# Designing a minibinder against the RepA N-terminus

The target is the N-terminus of replication initiator protein A (RepA) from Thermoactinomycetaceae.

Target sequence: MESKTIHPNDKAEAMASENYEIYKREVIRLVFPRIFRESNEANTKAKLATGAKKVGRLPEIRDVVAFYFYILSYVNGQAYRESGEPNEKYGACFVSYKRITEDLCMTKDRIKYLADVLEANGLIIRSVHYYEGAKRYKLYYPSWSPRVSDDGYLVNPDGEKIIPDQAVYLPRRD

Starting binder: QGLYNMSAFYFKVPPALSEEEVARAFAELVPDSDEFEVEELKDGSFAVYIDADDADSIDQEELERRLDQ

In silico complex, binder last:
């Protein structure tokens, strides 16, 4: 049996391979565009409220997309350990700040800001501290198959939109 | 310039404490710090590796008091 020639743009062959990740199309098409609009609106309002006469360049937020898909790519899909016990890291991203900062070229403070934005929007379901011996880590539990409203909000099981506090988009003060 | 900077603290504790016990005590002083690591050194002292920004908030007198309990 001859192996099939791999064509890099062949979607059917890509879907049959091991090197893909599942995501909800509405996250890119609806959720992130709405996040960008709301971030721009919140930052514009905040600048005008300080007495500014004009609104200049607004803070960039588009790196939230890179961060979401980065953590999604590191989700642990093993529901049970080989021993048969539940895997406590199932569904979590387990990646250190050192690696995230190096791979995404962003500061720890930027990562924390972006994580807050994703959590307020429901794209991170929760984050928790996890201990491995004498080390503490942070785990992120992303939502990779969310239900999305027509206007770009994640929807909980009761049908209610997850509406973020607009203050989440404002720059952190250090 | 680095994107992620670590600081180290060095201290001594009663000999009965393990790395994990020191890490749990340290965690109470830095509840908002997401990452740190405790390492017992060959001379019996401990090193704690933590983000430099989180290190600035540490009250060393409080740390020493908690570890002496």
């Amino acid at each position: 049996m001859e192996s099939k020639t791999i064509h890099p743009n062949d979607k059917a062959e890509a879907m049959a391979s091991e090197n893909y990740e599942i995501y909800k199309r509405e996250v890119i098409r609806l959720v992130f565009p709405r996040i960008f609009r709301e971030s721009n609106e919140a930052n514009t309002k905040a600048k005008l409220a300080t007495g500014a006469k004009k609104v200049g360049r607004l803070p960039e937020i588009r790196d939230v997309v890179a961060f979401y898909f980065y953590i999604l790519s590191y989700v642990n899909g093993q529901a049970y350990r080989e021993s048969g016990e539940p895997n406590e890291k199932y569904g979590a991203c387990f990646v250190s700040y050192k690696r995230i900062t190096e791979d995404l070229c962003m500061t720890k403070d930027r990562i924390k800001y972006l994580a807050d934005v994703l959590e307020a929007n429901g794209l991170i379901i929760r984050s928790v501290h996890y201990y491995e011996g004498a080390k503490r880590y942070k785990l992120y539990y992303p939502s990779w198959s969310p239900r999305v409203s027509d206007d770009g909000y994640l929807v909980n099981p009761d049908g209610e939109k997850i509406i973020p506090d607009q203050a989440v988009y404002l720059p952190r003060r250090d | 310039q680095g994107l992620y900077n670590m600081s180290a603290f060095y201290f001594k504790v009663p000999p009965a404490l393990s790395e994990e016990e020191v890490a749990r005590a340290f965690a109470e002083l830095v509840p908002d710090s997401d990452e740190f690591e405790v390492e017992e050194l060959k001379d019996g002292s401990f090193a704690v590796y933590i983000d430099a920004d989180d290190a600035d908030s540490i009250d060393q007198e409080e740390l020493e008091r908690r570890l002496d309990q």

All structures and changes in binding described here come from computation, not from measurement.

## Around target K108, G133 and R136

Variant 1. What does S33I + D51E do to the starting binder?

Result: The modelled interface improves, and this becomes the running best. On strand 3, the longer E51 keeps the salt bridge to target K108. Loop residue I33 only grazes target R136, which loses its hydrogen bonds to the binder backbone at 27, 30 and 33. Binder A27 shifts its packing from target Y131 to R136, and binder D34 settles against target H129. These mixed changes do not readily explain the gain.

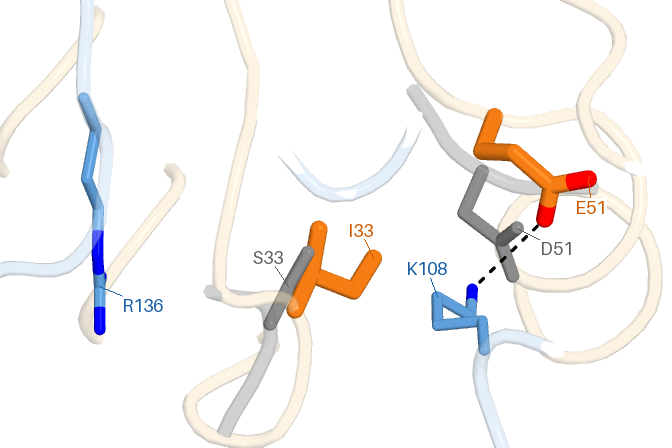
D51E and S33I are shown near target K108 and R136, with old side chains gray, new ones orange and target residues blue. The close-ups each come from a single predicted structure, whose polar contacts are dashed; only those that persist from model to model count as bonds in the text.

Variant 2. How does E20S + D53E compare with the running best?

Result: It scores below and is dropped. On helix 1, S20 trades packing against target G133 for a hydrogen bond to its backbone. On helix 2, E53 reaches target K108 but brings negative charge near target D109. That repulsion may contribute, as may binder L3 losing contact with target T101, C105 and M106.

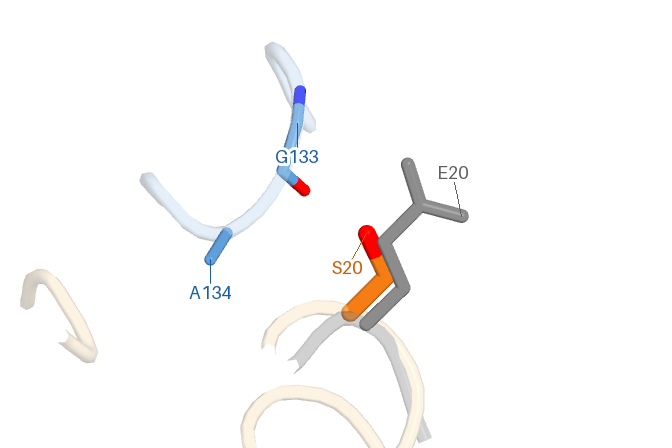
E20S is shown beside target G133 and A134.

Variant 3. What follows from E19A + A27G in helix 1?

Result: The modelled interface improves, so both replacements carry forward. Position 19 only brushes target A134, before and after. G27 exchanges alanine's packing against target R136 for a backbone hydrogen bond, and binder V30 and I33 regain theirs. Removing the methyl group may let the arginine approach the backbone, though neither replacement is tested alone.

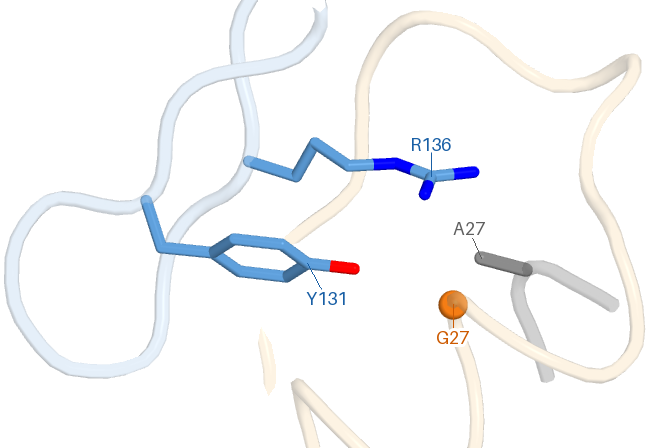
A27G is shown with target Y131 and R136.

## The binder's strands and helix 1

Variant 4. How does strand 2 respond to E35V + E37I?

Result: The variant scores below the running best. V35 still touches target Y97, but lacks glutamate's hydrogen bond to that residue's backbone and its contact with target S96. I37 lies against target K135, as E37 does. Binder Y4 also loses contact with Y97, while binder D34 gains a salt bridge to target K112. The missing hydrogen bond is a plausible cost.

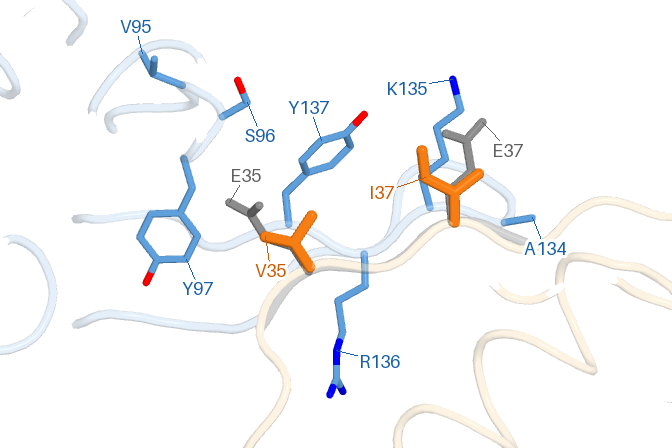
E35V and E37I are shown with target S96, Y97, K135 and their neighbors.

Variant 5. Where does E20Y + E37S land?

Result: It scores about level, leaving the running best in place. Binder Y20 keeps the contact with target G133, and S37 the one with target K135. An acid at 37 therefore seems dispensable, despite the nearby lysine.

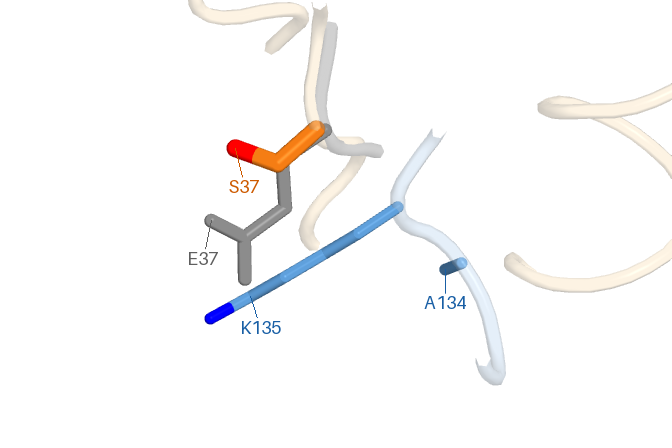
E37S is shown next to target A134 and K135.

Variant 6. What is the effect of A19W + E51W?

Result: The modelled interface deteriorates. Binder W19 rests against target A134, and W51 spreads over target Y97, K98 and K108, giving up the salt bridge to K108. The added packing may be poor compensation for putting a bulky, neutral ring between two lysines.

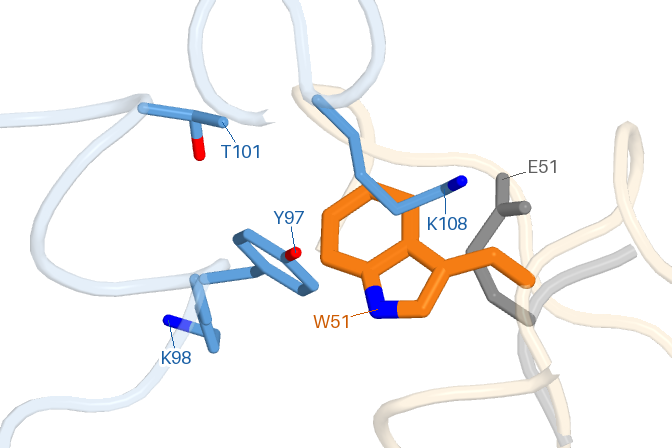
E51W is shown among target Y97, K98, T101 and K108.

## The binder's acidic side chains

Variant 7. What happens with E28D + D53S?

Result: This variant scores above the running best and replaces it. Position 28, on helix 1, remains marginal to target Y131. In the preceding best, binder D53 forms a salt bridge with target K108 but sits near target D109. Neutral S53 hydrogen-bonds to the lysine instead, probably escaping repulsion from the aspartate.

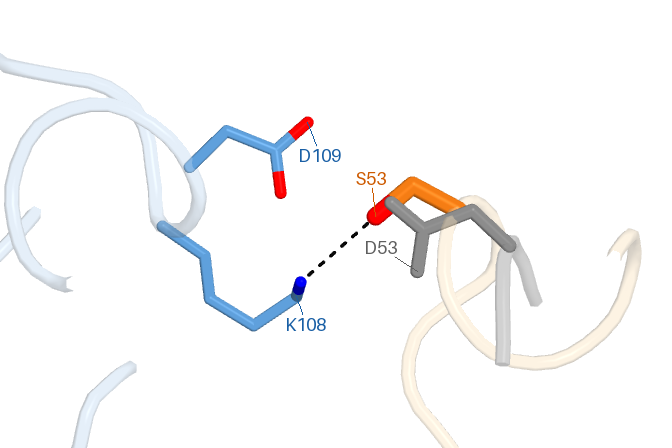
D53S is shown beside target K108 and D109.

Variant 8. How does E35M + E37D fare?

Result: The modelled interface deteriorates sharply. Binder M35 retains packing against target Y97 and Y137, but loses the S96 contact and the hydrogen bond to Y97's backbone. D37 still meets target K135. As with valine, a nonpolar side chain at 35 seems a poor substitute for a carboxylate that can accept a bond from a backbone NH.

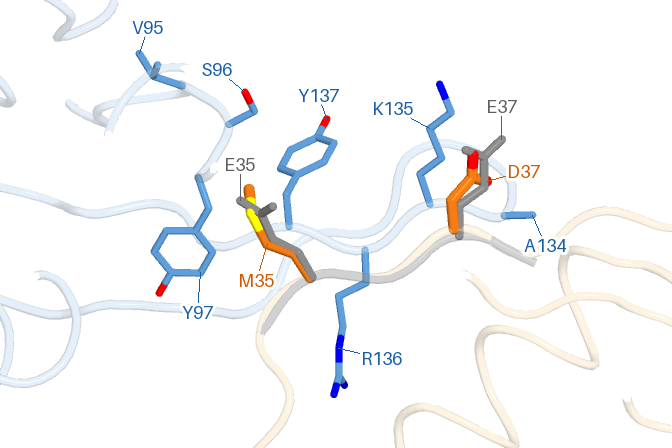
E35M and E37D are shown with target residues including S96, Y97, K135 and Y137.

Variant 9. What comes of R24L + D28A + D34S?

Result: It falls far below the running best. Loop residue S34 still touches target Y97 and K138, but lacks aspartate's hydrogen bonds to target Y97 and H129 and its salt bridge to K138. On helix 1, L24 keeps contact with target Y131 but loses arginine's bond to the target G133 backbone, while A28 stays marginal. Binder E51 and S53 also lose their bonds to target K108. Losing the D34 network is a likely cause, though it is not isolated.

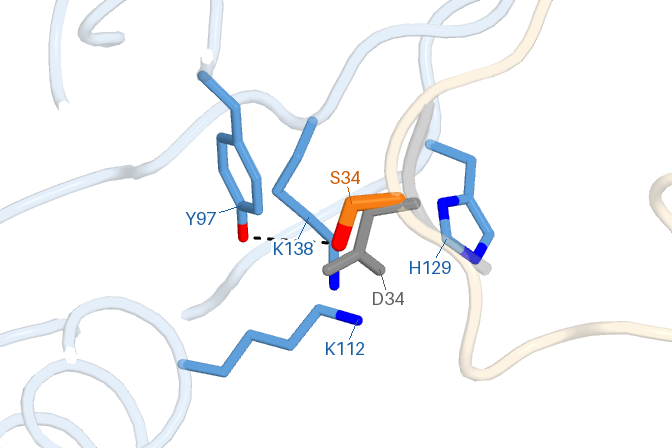
D34S is shown amid target Y97, K112, H129 and K138.

## The rim of the interface and beyond

Variant 10. How does N5R + L29F + S53N compare?

Result: The modelled interface holds about steady, and the replacements are not kept. Binder positions 5 and 29 make no lasting target contact in either form. N53 gives up serine's hydrogen bond to target K108 and merely skims target D109. This suggests that being neutral at 53 matters more than making that bond.

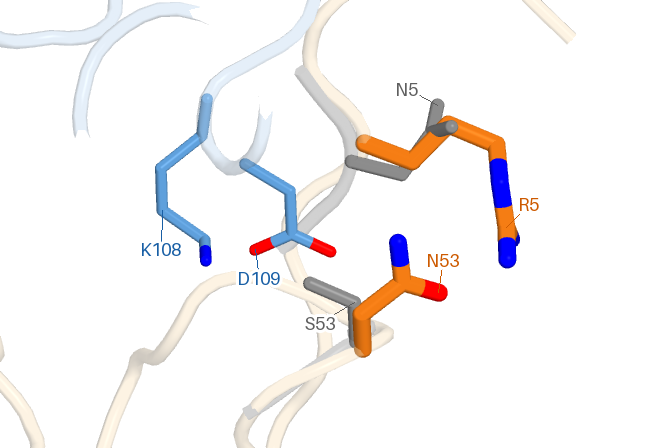
S53N and N5R are shown with target K108 and D109.

Variant 11. What does S7V + S18T + S57L do?

Result: The modelled interface improves, and all three carry forward. They lie on strand 1, a loop and helix 2, respectively, and none steadily touches the target before or after. Elsewhere, binder L3 loses contact with target T101, and E51 loses its salt bridge to target K108. The contacts do not explain the gain.

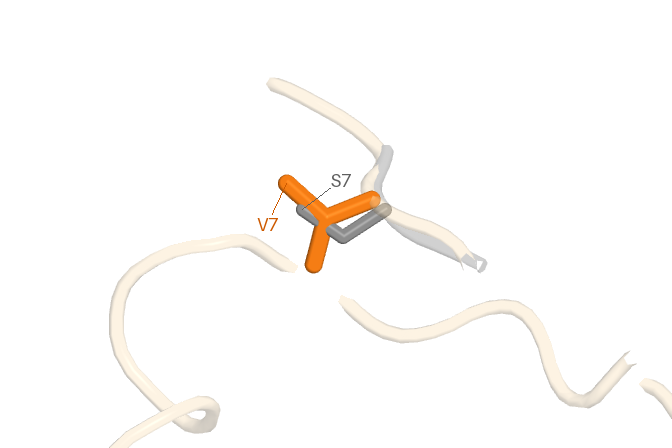
S7V is shown, with no target residue near enough to draw.

Variant 12. Where does I33M + E51D leave the design?

Result: It scores below the running best. Binder M33 preserves the backbone hydrogen bond to target R136, and D51 adds a salt bridge to target K108. However, binder Y4 loses contact with target T101, and binder D32 loses its backbone bond to target K112. These losses may outweigh the new charge pair.

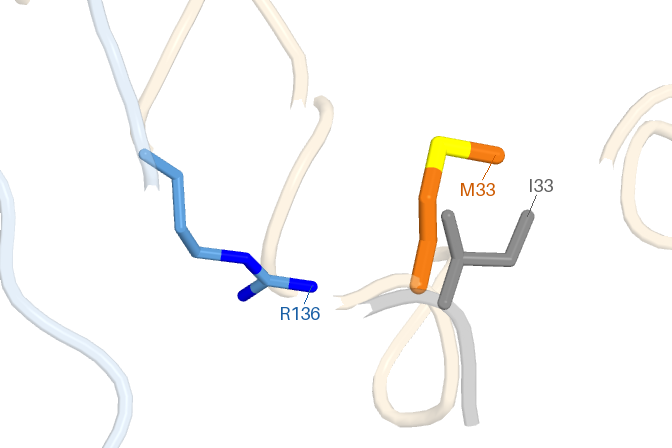
I33M is shown beside target R136.

## Strand 2 and the binder's N-terminal loop

Variant 13. How does the interface respond to V30A + E35K + V38F?

Result: The modelled interface deteriorates greatly. Binder A30 and F38 keep their backbone bonds to target R136 and A134, respectively. K35 loses glutamate's packing and its hydrogen bond to target Y97, only grazing target R136 and Y137. Lysine cannot accept that bond, which again points to E35. Binder L3 also leaves target C105 and M106, and R24 loses its bond to target G133.

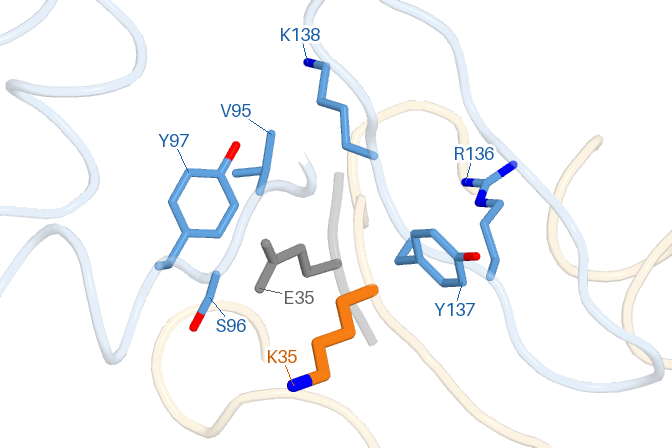
E35K is shown with target S96, Y97, R136, Y137 and their neighbors.

Variant 14. What follows from N5R + E64N?

Result: The modelled interface is essentially unchanged, and the running best stands. Neither loop position 5 nor position 64 on helix 3 steadily contacts the target, before or after, which fits the outcome.

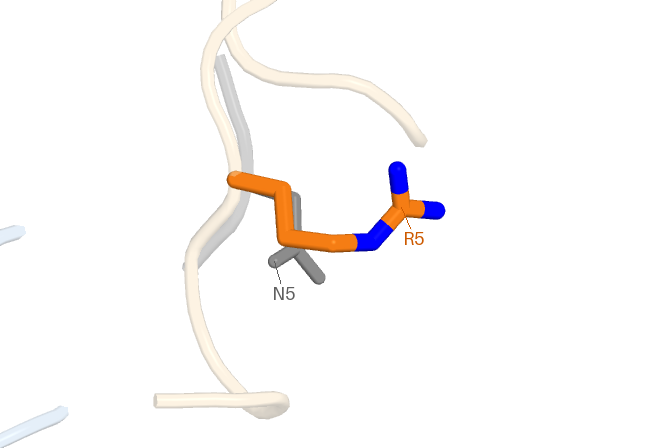
N5R is shown, with no target residue close enough to appear.

Variant 15. How does L3M + F36V + E37I fare?

Result: It scores far below the running best. Binder M3 still meets target C105 and M106, V36 keeps its backbone pairing and packing with target R136, and I37 touches target K135. Only binder R24's bond to target G133 disappears, so the contacts explain little of the drop. The smaller V36 might support strand 2 less well, but the three effects cannot be separated.

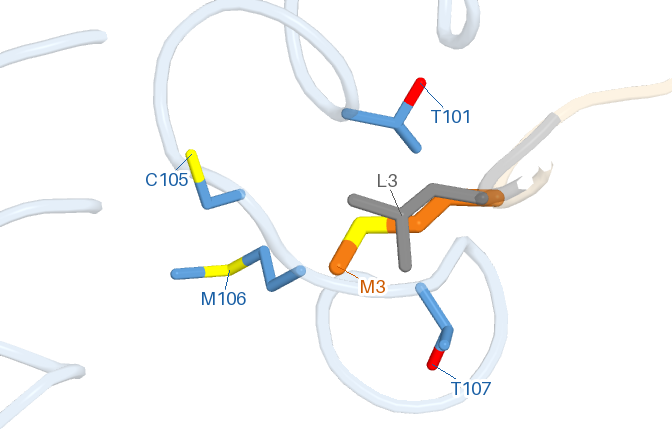
L3M is shown near target T101, C105, M106 and T107.

## The whole interface

The overall best is variant 11, which scores far above the start. It carries S7V + S18T + E19A + A27G + E28D + S33I + D51E + D53S + S57L.

Final binder: QGLYNMVAFYFKVPPALTAEEVARAFGDLVPDIDEFEVEELKDGSFAVYIEASDADLIDQEELERRLDQ

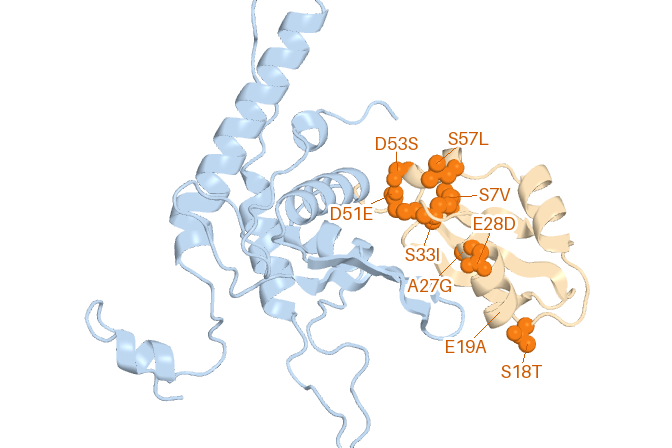
The final complex is shown with the target pale blue, the binder pale orange and side chains that differ from the start as orange spheres.

The predictions favor two acids at the center of the binder's interface: D34, bonding to target Y97, H129 and K138, and E35, bonding to the Y97 backbone. Every variant that replaces either scores lower, although each carries other replacements too. Beside them, binder F36 and V38 pair with the target backbone at R136 and A134. The binder backbone at 27, 30 and 33 also holds R136, an arrangement that glycine at 27 appears to suit.

Around this center, the favored design keeps hydrophobic L3 against target C105 and M106, aromatic Y4 against target Y97, K98 and T101, and R24 donating a hydrogen bond to target G133. Near target K108, it has acids at 51 and 54 and a neutral polar residue at 53. The predictions argue against nonpolar or positive side chains at 35, negative charge beside target D109, and tryptophans at 19 and 51 together.